# Fitting a nanobody to a polyketide synthase

A lone tyrosine is the only aromatic residue in this largely helical site, where it sits among small, nonpolar and charged neighbors. The target is a polyketide synthase from Actinomycetes, possibly a single domain of it, and the binder is a 115-residue nanobody. Every structure and outcome here is a computed prediction, with no assay behind it.

Target sequence: MRYQALMVRRFDEADADAVAGVFADHDATGLPARLGVAQRTLFHYQGLYFHLVQSDVEFLPRLYDARNDALIQDIDAKLRGYLRPYRKNEPAMAQSQATSFYQWHA

Starting nanobody: EVQLVESGGGLVQAGESLRLSCAASGSISGADAMGWYRQPPGKQREGVAAIFSDGSTNYAESVKGRFAISKANAKNTVYLQMNSLRPEDTAVYYCKVALDGDIYWGQGTQVTVSS

Here is the predicted structure of the unmutated complex.
């Protein structure tokens, strides 16, 4: 897969199953596949939430273009019940994106 | 800033019902989500029920069909109706509200279910 996006947020680890359920419902709609998502993996560690999206196209620009889609607004609203910005007062979802600075392939 | 106070806990017999209330000190009509959590004796806190701004709900499998979450925005209150209670429902129950990017917790109310 040529592209990756990694998002980092804070959450309570007691909510891991609930957050997984929100994504499972969203992923079953078919919209993520239409936006080019090939794989989604959620990790948590010590109150941190990591969301890895792997795709064959640049995902985040396509997500931004779909920002007014009812399904995107629905999942964003539900995730606000569980996820908080990594830094207090972080204004946008794109601001939670980790910067890639090294890749290696075998 | 929002303060949350739970009430309605107590000692009941298996099969009985309780209704928990969570009173907020301010408006909850703009909350993204509200929920109930519980901490059984000697265990980690776990999610029980959530209600979202669109009115949709989510429940832990162990309580589906027995518990119901609701809200009364005019009263700034979240409720948990607990039916067909079992001894394994014994826990401290906590209310949570997600509002304007902040998370607020109540102090908890004890629910004890005897066999």
């Amino acid at each position: 897969m040529r592209y990756q996006a990694l998002m980092v947020r804070r959450f309570d680890e007691a909510d891991a199953d609930a957050v997984a359920g929100v994504f499972a419902d969203h992923d079953a709609t078919g919209l993520p596949a239409r936006l080019g998502v090939a794989q989604r993996t959620l990790f948590h560690y010590q109150g941190l939430y990591f969301h890895l999206v792997q795709s064959d196209v640049e995902f985040l620009p396509r997500l931004y273009d779909a920002r007014n889609d009812a399904l995107i607004q629905d999942i964003d609203a539900k995730l606000r019940g569980y996820l908080r910005p990594y830094r207090k007062n972080e204004p946008a979802m794109a601001q939670s994106q980790a910067t890639s600075f090294y890749q290696w392939h075998a | 800033e929002v303060q949350l106070v739970e009430s309605g806990g107590g000692l009941v017999q298996a099969g009985e019902s309780l209704r928990l209330s969570c009173a907020a000190s301010g408006s909850i009509s703009g909350a993204d989500a509200m929920g109930w959590y519980r901490q059984p004796p000697g265990k980690q806190r776990e999610g029980v029920a959530a209600i979202f701004s669109d009115g949709s709900t989510n429940y832990a499998e162990s309580v589906k069909g027995r518990f119901a979450i609701s809200k009364a925005n005019a009263k700034n209150t979240v409720y948990l109706q607990m039916n067909s209670l079992r001894p394994e429902d014994t826990a401290v129950y906590y209310c949570k509200v997600a509002l304007d990017g902040d998370i607020y917790w109540g102090q908890g109310t004890q629910v004890t279910v005897s066999s």

Residues are numbered sequentially along each chain, not by an antibody scheme. At the start, the binder's Phe52 rests on the target's Lys78 and Tyr82, Ala33 and Ala98 on its Gly81, and Ile103 on its Arg84. The binder's Asp32, Arg45 and Lys96 form salt bridges with the target's Arg80, Asp12 and Asp15, respectively, and framework Tyr37 hydrogen-bonds to that same Asp15.

All mutations are in the binder. Each mutant is made from and compared with the working design, the best one so far.

## D32R+F52M+S56D

What happens when CDR1 and CDR2 change together?

Prediction: Binding is far weaker, and the mutant cannot be placed reliably. Arginine replaces the partner of the target's Arg80 and might repel it, while position 52 loses its ring. No single mutation can be blamed.

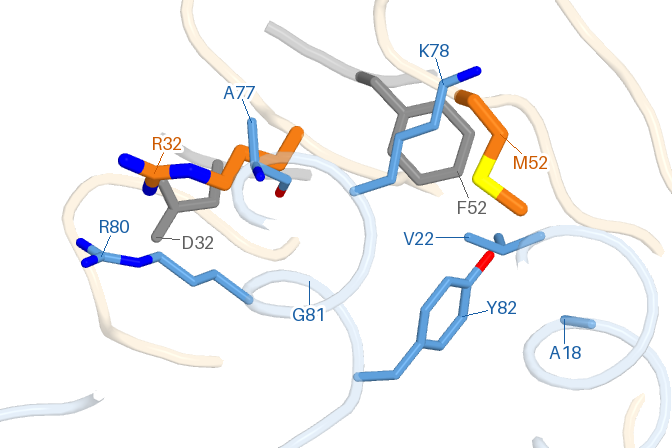
D32R+F52M near the target's Lys78, Arg80 and Tyr82, with old side chains gray, new ones orange and target residues blue. The close-ups each come from a single predicted structure, whose polar contacts are dashed; some don't hold up in repeat predictions, and the text doesn't count them.

## D32S+D54Y+I103L

How does a mutation in each CDR play out?

Prediction: The calculation strongly disfavors this mutant and finds no trustworthy binding arrangement. Serine gives up the charge facing the target's Arg80, tyrosine removes an acid near its Asp74, and leucine reshapes the contact with its Arg84. Their effects cannot be separated.

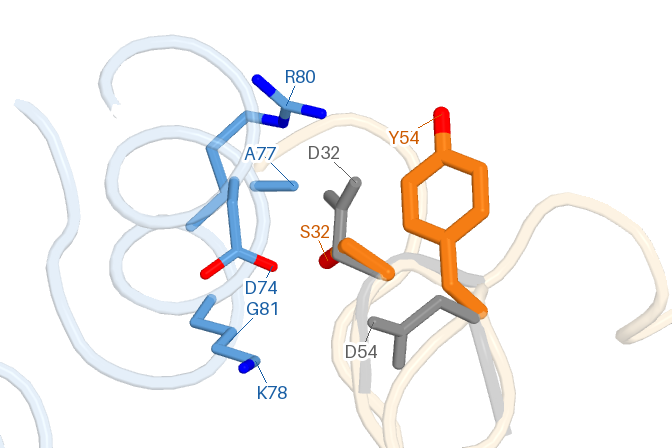
D32S+D54Y laid onto the earlier design's pose, near the target's Asp74, Lys78 and Arg80.

## N58R

What does arginine do at position 58 in CDR2?

Prediction: The modelled interaction gets much stronger, and this becomes the working design. Asparagine only grazed the target's Ala18. Arginine lies along its Gly21 and Val22, hydrogen-bonds to the Gly21 backbone and forms a salt bridge with Asp25. A long side chain with a positive tip seems well suited to crossing a nonpolar patch toward an acid. The binder's Asp54 also gains a salt bridge with the target's Lys78.

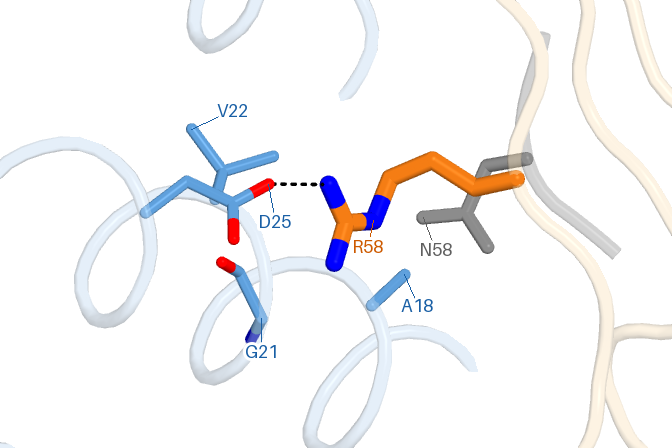
N58R beside the target's Ala18, Gly21, Val22 and Asp25.

## F52M+K96N+I103R

What if a positive charge moves within CDR3 while position 52 becomes methionine?

Prediction: This is a poorer predicted binder. Asn96 drops the salt bridge to the target's Asp15, though Arg103 forms its own and still lies against the target's Arg84. Met52 keeps phenylalanine's partners, but the binder's Asp54 loses its bridge. Any of the mutations could contribute.

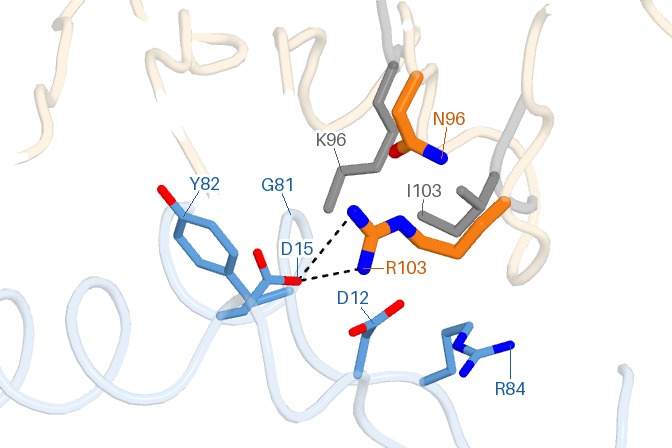
I103R+K96N near the target's Asp15 and Arg84.

## I103F

How does phenylalanine compare with isoleucine in CDR3?

Prediction: Binding is stronger, so Phe103 joins the working design. Isoleucine touched the target's Arg84, whereas the ring also covers its Gly81 and Tyr82. Glycine leaves backbone exposed, which plausibly suits a flat side chain. The binder's Ala33 loosens its contact with that glycine.

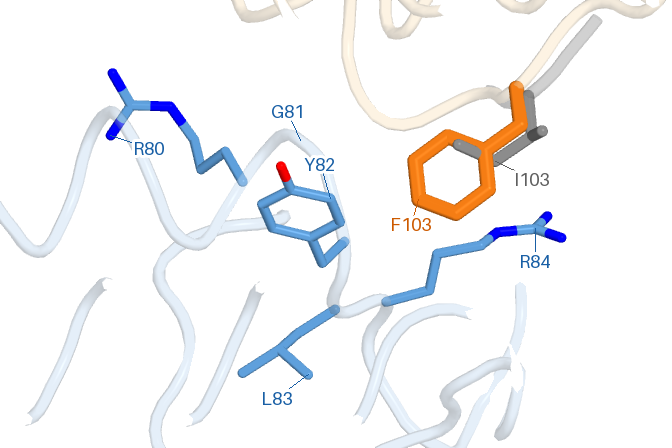
I103F beside the target's Gly81, Tyr82 and Arg84.

## D32E+F52M+F103M

What follows from a longer acid and two methionines?

Prediction: The modelled interaction gets weaker. Glu32 touches the target's Arg80 without the salt bridge, Met52 trades its Tyr82 for Val22, and Met103 no longer covers its Gly81. The binder's Lys96 also loses a hydrogen bond to that glycine's backbone. Keeping charge and hydrophobicity is evidently not enough in this combination.

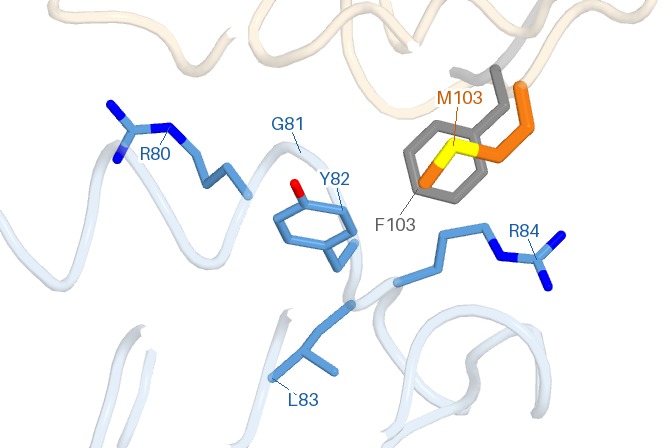
F103M near the target's Gly81, Tyr82 and Arg84.

## D54E+S56R+R58S

What happens when the charges along CDR2 are rearranged?

Prediction: The mutant is heavily disfavored by the calculation, and the nanobody shifts on the target. Arg56 leans on the target's Lys78, but Glu54 loses the salt bridge to that lysine and Ser58 the one to Asp25. New contacts elsewhere apparently fail to compensate.

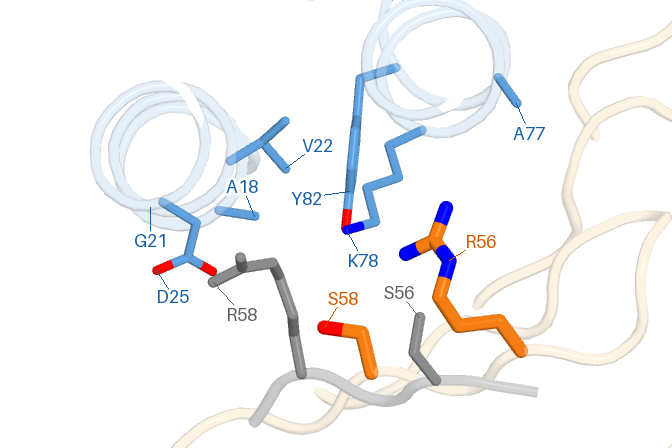
R58S+S56R near the target's Val22, Asp25 and Lys78.

## F52Y

What difference does a hydroxyl on this CDR2 ring make?

Prediction: Binding is essentially unchanged, so Phe52 stays. Tyrosine keeps the contacts with the target's Lys78 and Tyr82 and adds a hydrogen bond to the latter. That bond may only repay the cost of taking the hydroxyl out of water.

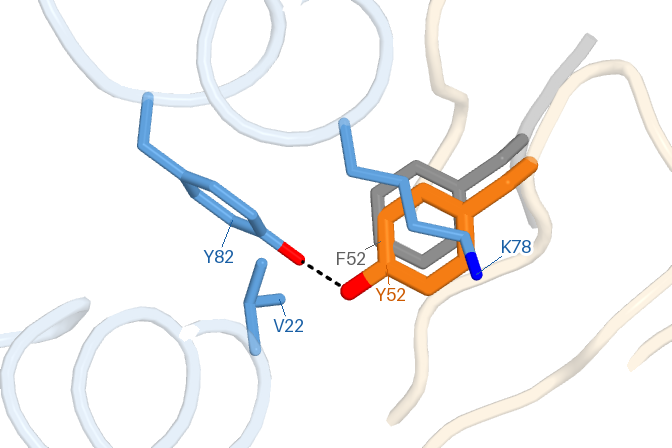
F52Y beside the target's Val22, Lys78 and Tyr82.

## F52R+K96Q+F103Y

How do arginine in CDR2 and glutamine and tyrosine in CDR3 fare together?

Prediction: This is a far poorer predicted binder, with no dependable placement. Arginine would put positive charge beside the target's Lys78, and glutamine cannot form a salt bridge with its Asp15. The hydroxyl at position 103 cannot be judged separately.

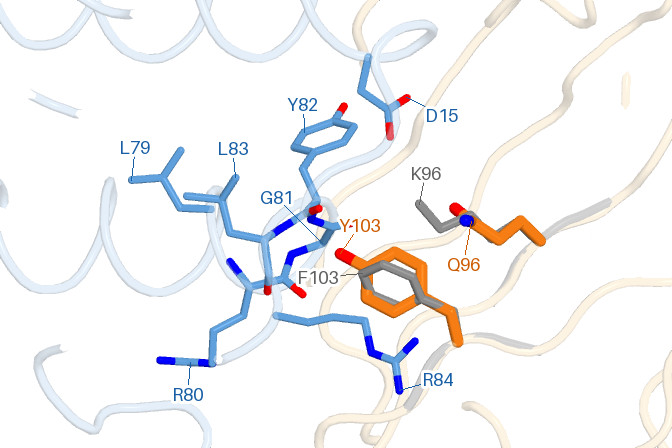
F103Y+K96Q laid onto the earlier design's pose, near the target's Asp15, Gly81 and Arg84.

## F52M

What does methionine at position 52 do alone?

Prediction: The mutation weakens modelled binding. Methionine still meets the target's Lys78 and Tyr82, but a flexible chain probably fits them less snugly than a ring. The binder's Lys96 also loses its hydrogen bond to the target's Gly81.

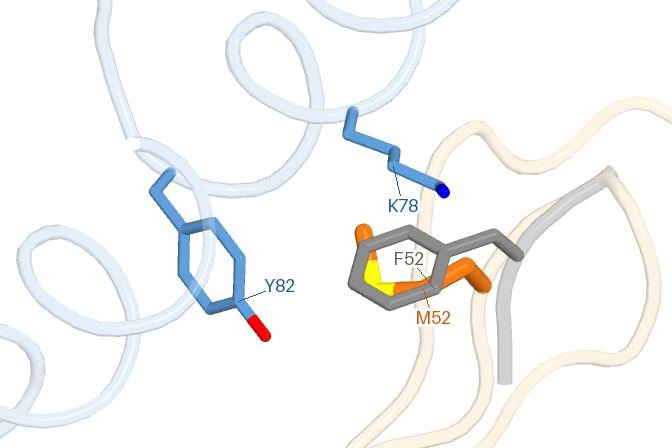
F52M beside the target's Lys78 and Tyr82.

## F52V

And what about valine there?

Prediction: Binding is much weaker. Valine loses the target's Tyr82 and scarcely reaches its Lys78, while the binder's Asp54 loses its salt bridge and Lys96 its backbone hydrogen bond. Taken together, the single mutations here suggest a need for both reach and a flat face.

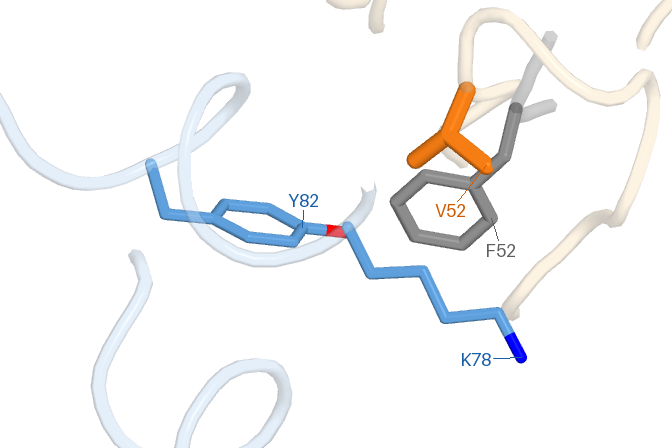
F52V beside the target's Lys78 and Tyr82.

## D32S

How does serine alone compare with aspartate in CDR1?

Prediction: The calculation disfavors it. Aspartate lay against the target's Arg80 and paired with its charge, whereas serine merely brushes Ala77, Arg80 and Gly81. The lost salt bridge is the likely cause.

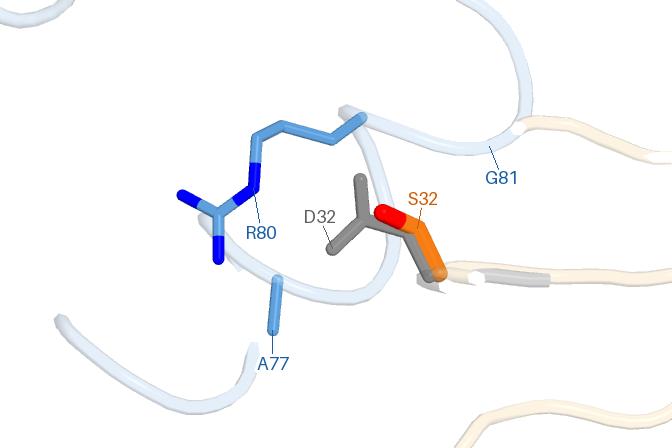
D32S near the target's Ala77, Arg80 and Gly81.

## R58S

What happens with serine at position 58 and no other change?

Prediction: The modelled interaction weakens. Short and neutral, serine gives up the target's Gly21, Val22 and Asp25 and only skims its Ala18. The setback is smaller than with D54E+S56R+R58S, suggesting that the other mutations added to that loss.

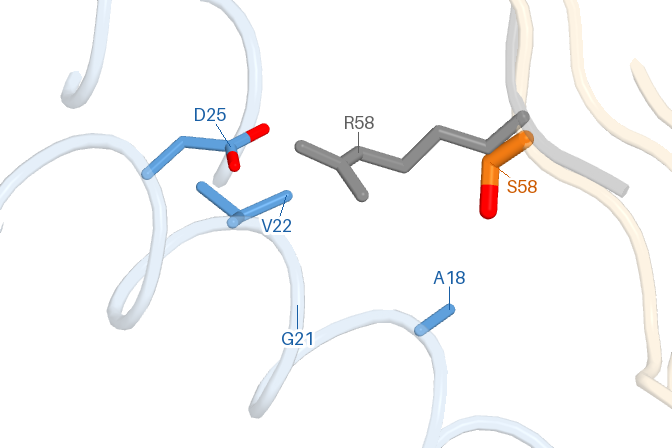
R58S near the target's Ala18, Gly21, Val22 and Asp25.

## A50L

What does a larger nonpolar residue do at this CDR2 position?

Prediction: The calculation is about indifferent, and Ala50 stays. Alanine hardly reached the target's Tyr82, while leucine presses on both it and Gly81. The binder's Ala98 loses its contact with that glycine, however, so the gain may be just an exchange.

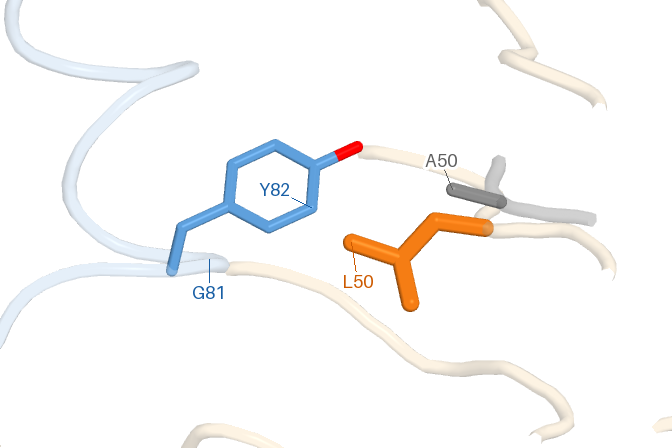
A50L beside the target's Gly81 and Tyr82.

## R58N

How does the original asparagine fare in the present working design?

Prediction: Reverting is predicted to weaken binding. Like serine, asparagine makes only glancing contact with the target's Ala18 and misses its Gly21, Val22 and Asp25. Polarity alone does not appear to replace arginine's length and charge.

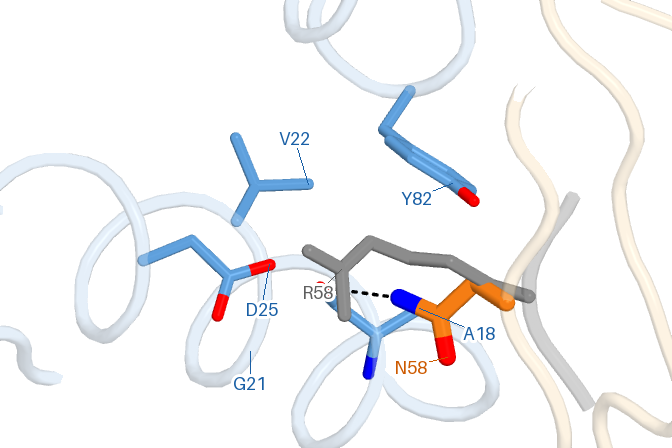
R58N near the target's Ala18, Gly21, Val22 and Asp25.

## D102N

What if this CDR3 acid becomes an amide?

Prediction: Binding stays about level, and Asp102 is retained. Its salt bridge with the target's Arg84 fades to a light touch with asparagine. That pairing seems to contribute little, perhaps because water competes for both charges.

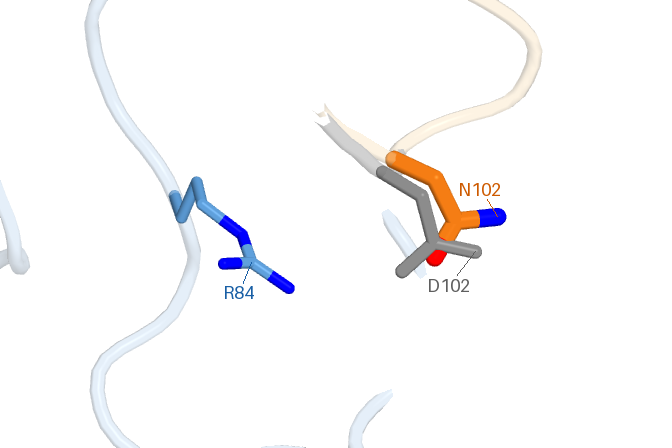
D102N beside the target's Arg84.

## S56Y

How does tyrosine do in place of this CDR2 serine?

Prediction: The result is a poorer predicted binder. Serine was just within reach of the target's Lys78, whereas tyrosine lies against it and hydrogen-bonds to Asp25. The binder's Arg58 loses contact with the target's Val22, but that also happened harmlessly with D102N, so the contacts leave this outcome unexplained.

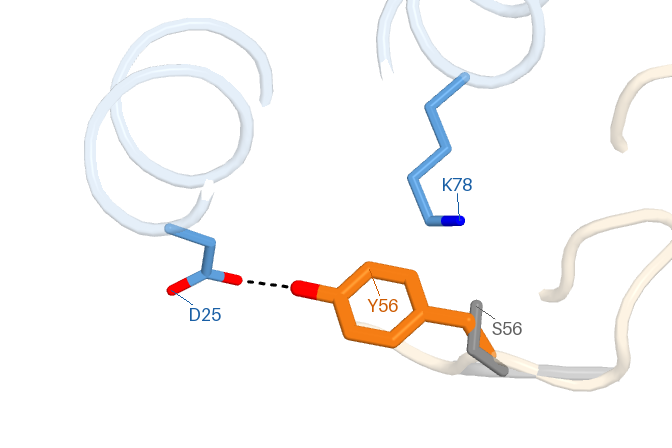
S56Y near the target's Asp25 and Lys78.

## A33L+M34A+F52Y

What comes of pairing two CDR1 mutations with tyrosine at position 52?

Prediction: The calculation favors this mutant, which becomes the working design. Leu33 covers the target's Gly81 and Tyr82, where alanine only grazed the glycine, and Tyr52 again hydrogen-bonds to Tyr82. Position 34 has no lasting target contact before or after. The backbone of the binder's Gly101 gains a hydrogen bond to the target's Arg84. Since F52Y alone was neutral, Leu33 is a plausible contributor, but no mutant isolates it.

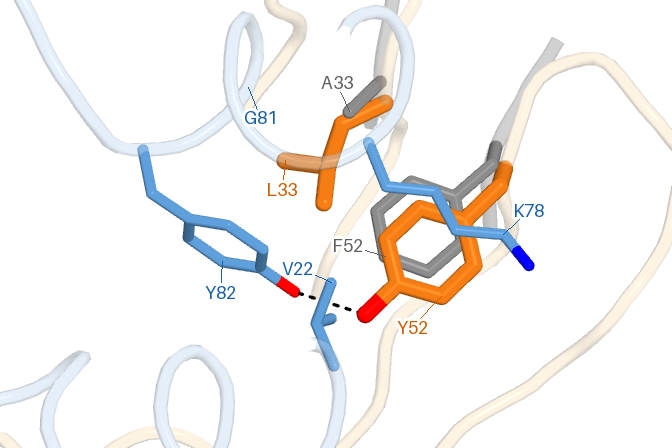
F52Y+A33L near the target's Lys78, Gly81 and Tyr82.

## D102E

What does a longer acid do at position 102?

Prediction: The modelled interaction is much the same, so Asp102 remains. Glutamate keeps the salt bridge with the target's Arg84, consistent with a tolerant position.

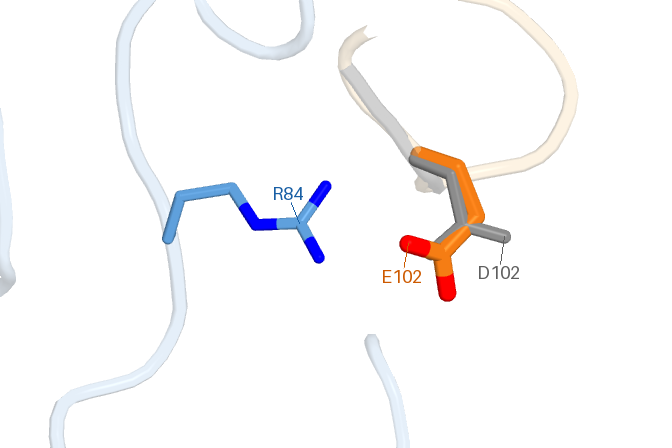
D102E beside the target's Arg84.

## What this target wants from a binder

The best design carries A33L+M34A+F52Y+N58R+I103F. Its predicted binding is far stronger than the starting nanobody's, and its interface is modelled with confidence.

Final sequence: EVQLVESGGGLVQAGESLRLSCAASGSISGADLAGWYRQPPGKQREGVAAIYSDGSTRYAESVKGRFAISKANAKNTVYLQMNSLRPEDTAVYYCKVALDGDFYWGQGTQVTVSS

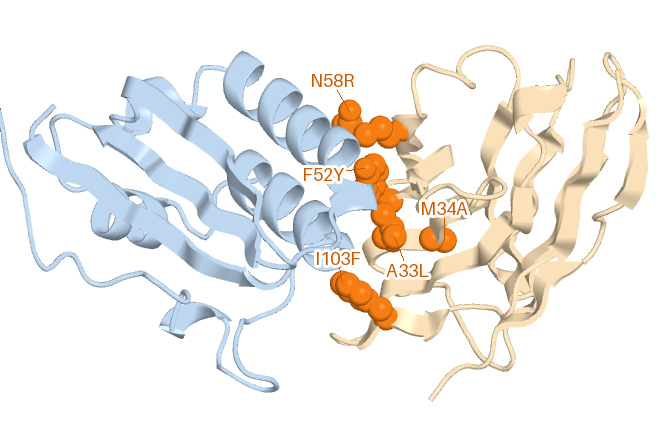
The final complex, with the target pale blue, the binder pale orange and side chains that differ from the start as orange spheres.

The predictions favor close packing around the target's Gly81 and Tyr82. In the binder, that means phenylalanine or tyrosine at position 52 and phenylalanine at 103. Leucine at 33 fits the same pattern, though it is supported only in combination.

They also favor the binder's Arg58 reaching across the target's Gly21 and Val22 to Asp25, and the binder's Asp32 facing the target's Arg80. The binder's Tyr37, Arg45, Asp54 and Lys96 make further polar contacts with the target's Asp15, Asp12 and Lys78, but none is tested alone. Binder position 102 accepts aspartate, glutamate or asparagine, and 50 accepts alanine or leucine.

The calculation argues against methionine and especially valine at binder position 52, short neutral residues at 58, serine at 32 and tyrosine at 56. As the mutations at 50 and 56 show, an added contact does not by itself make a better predicted binder.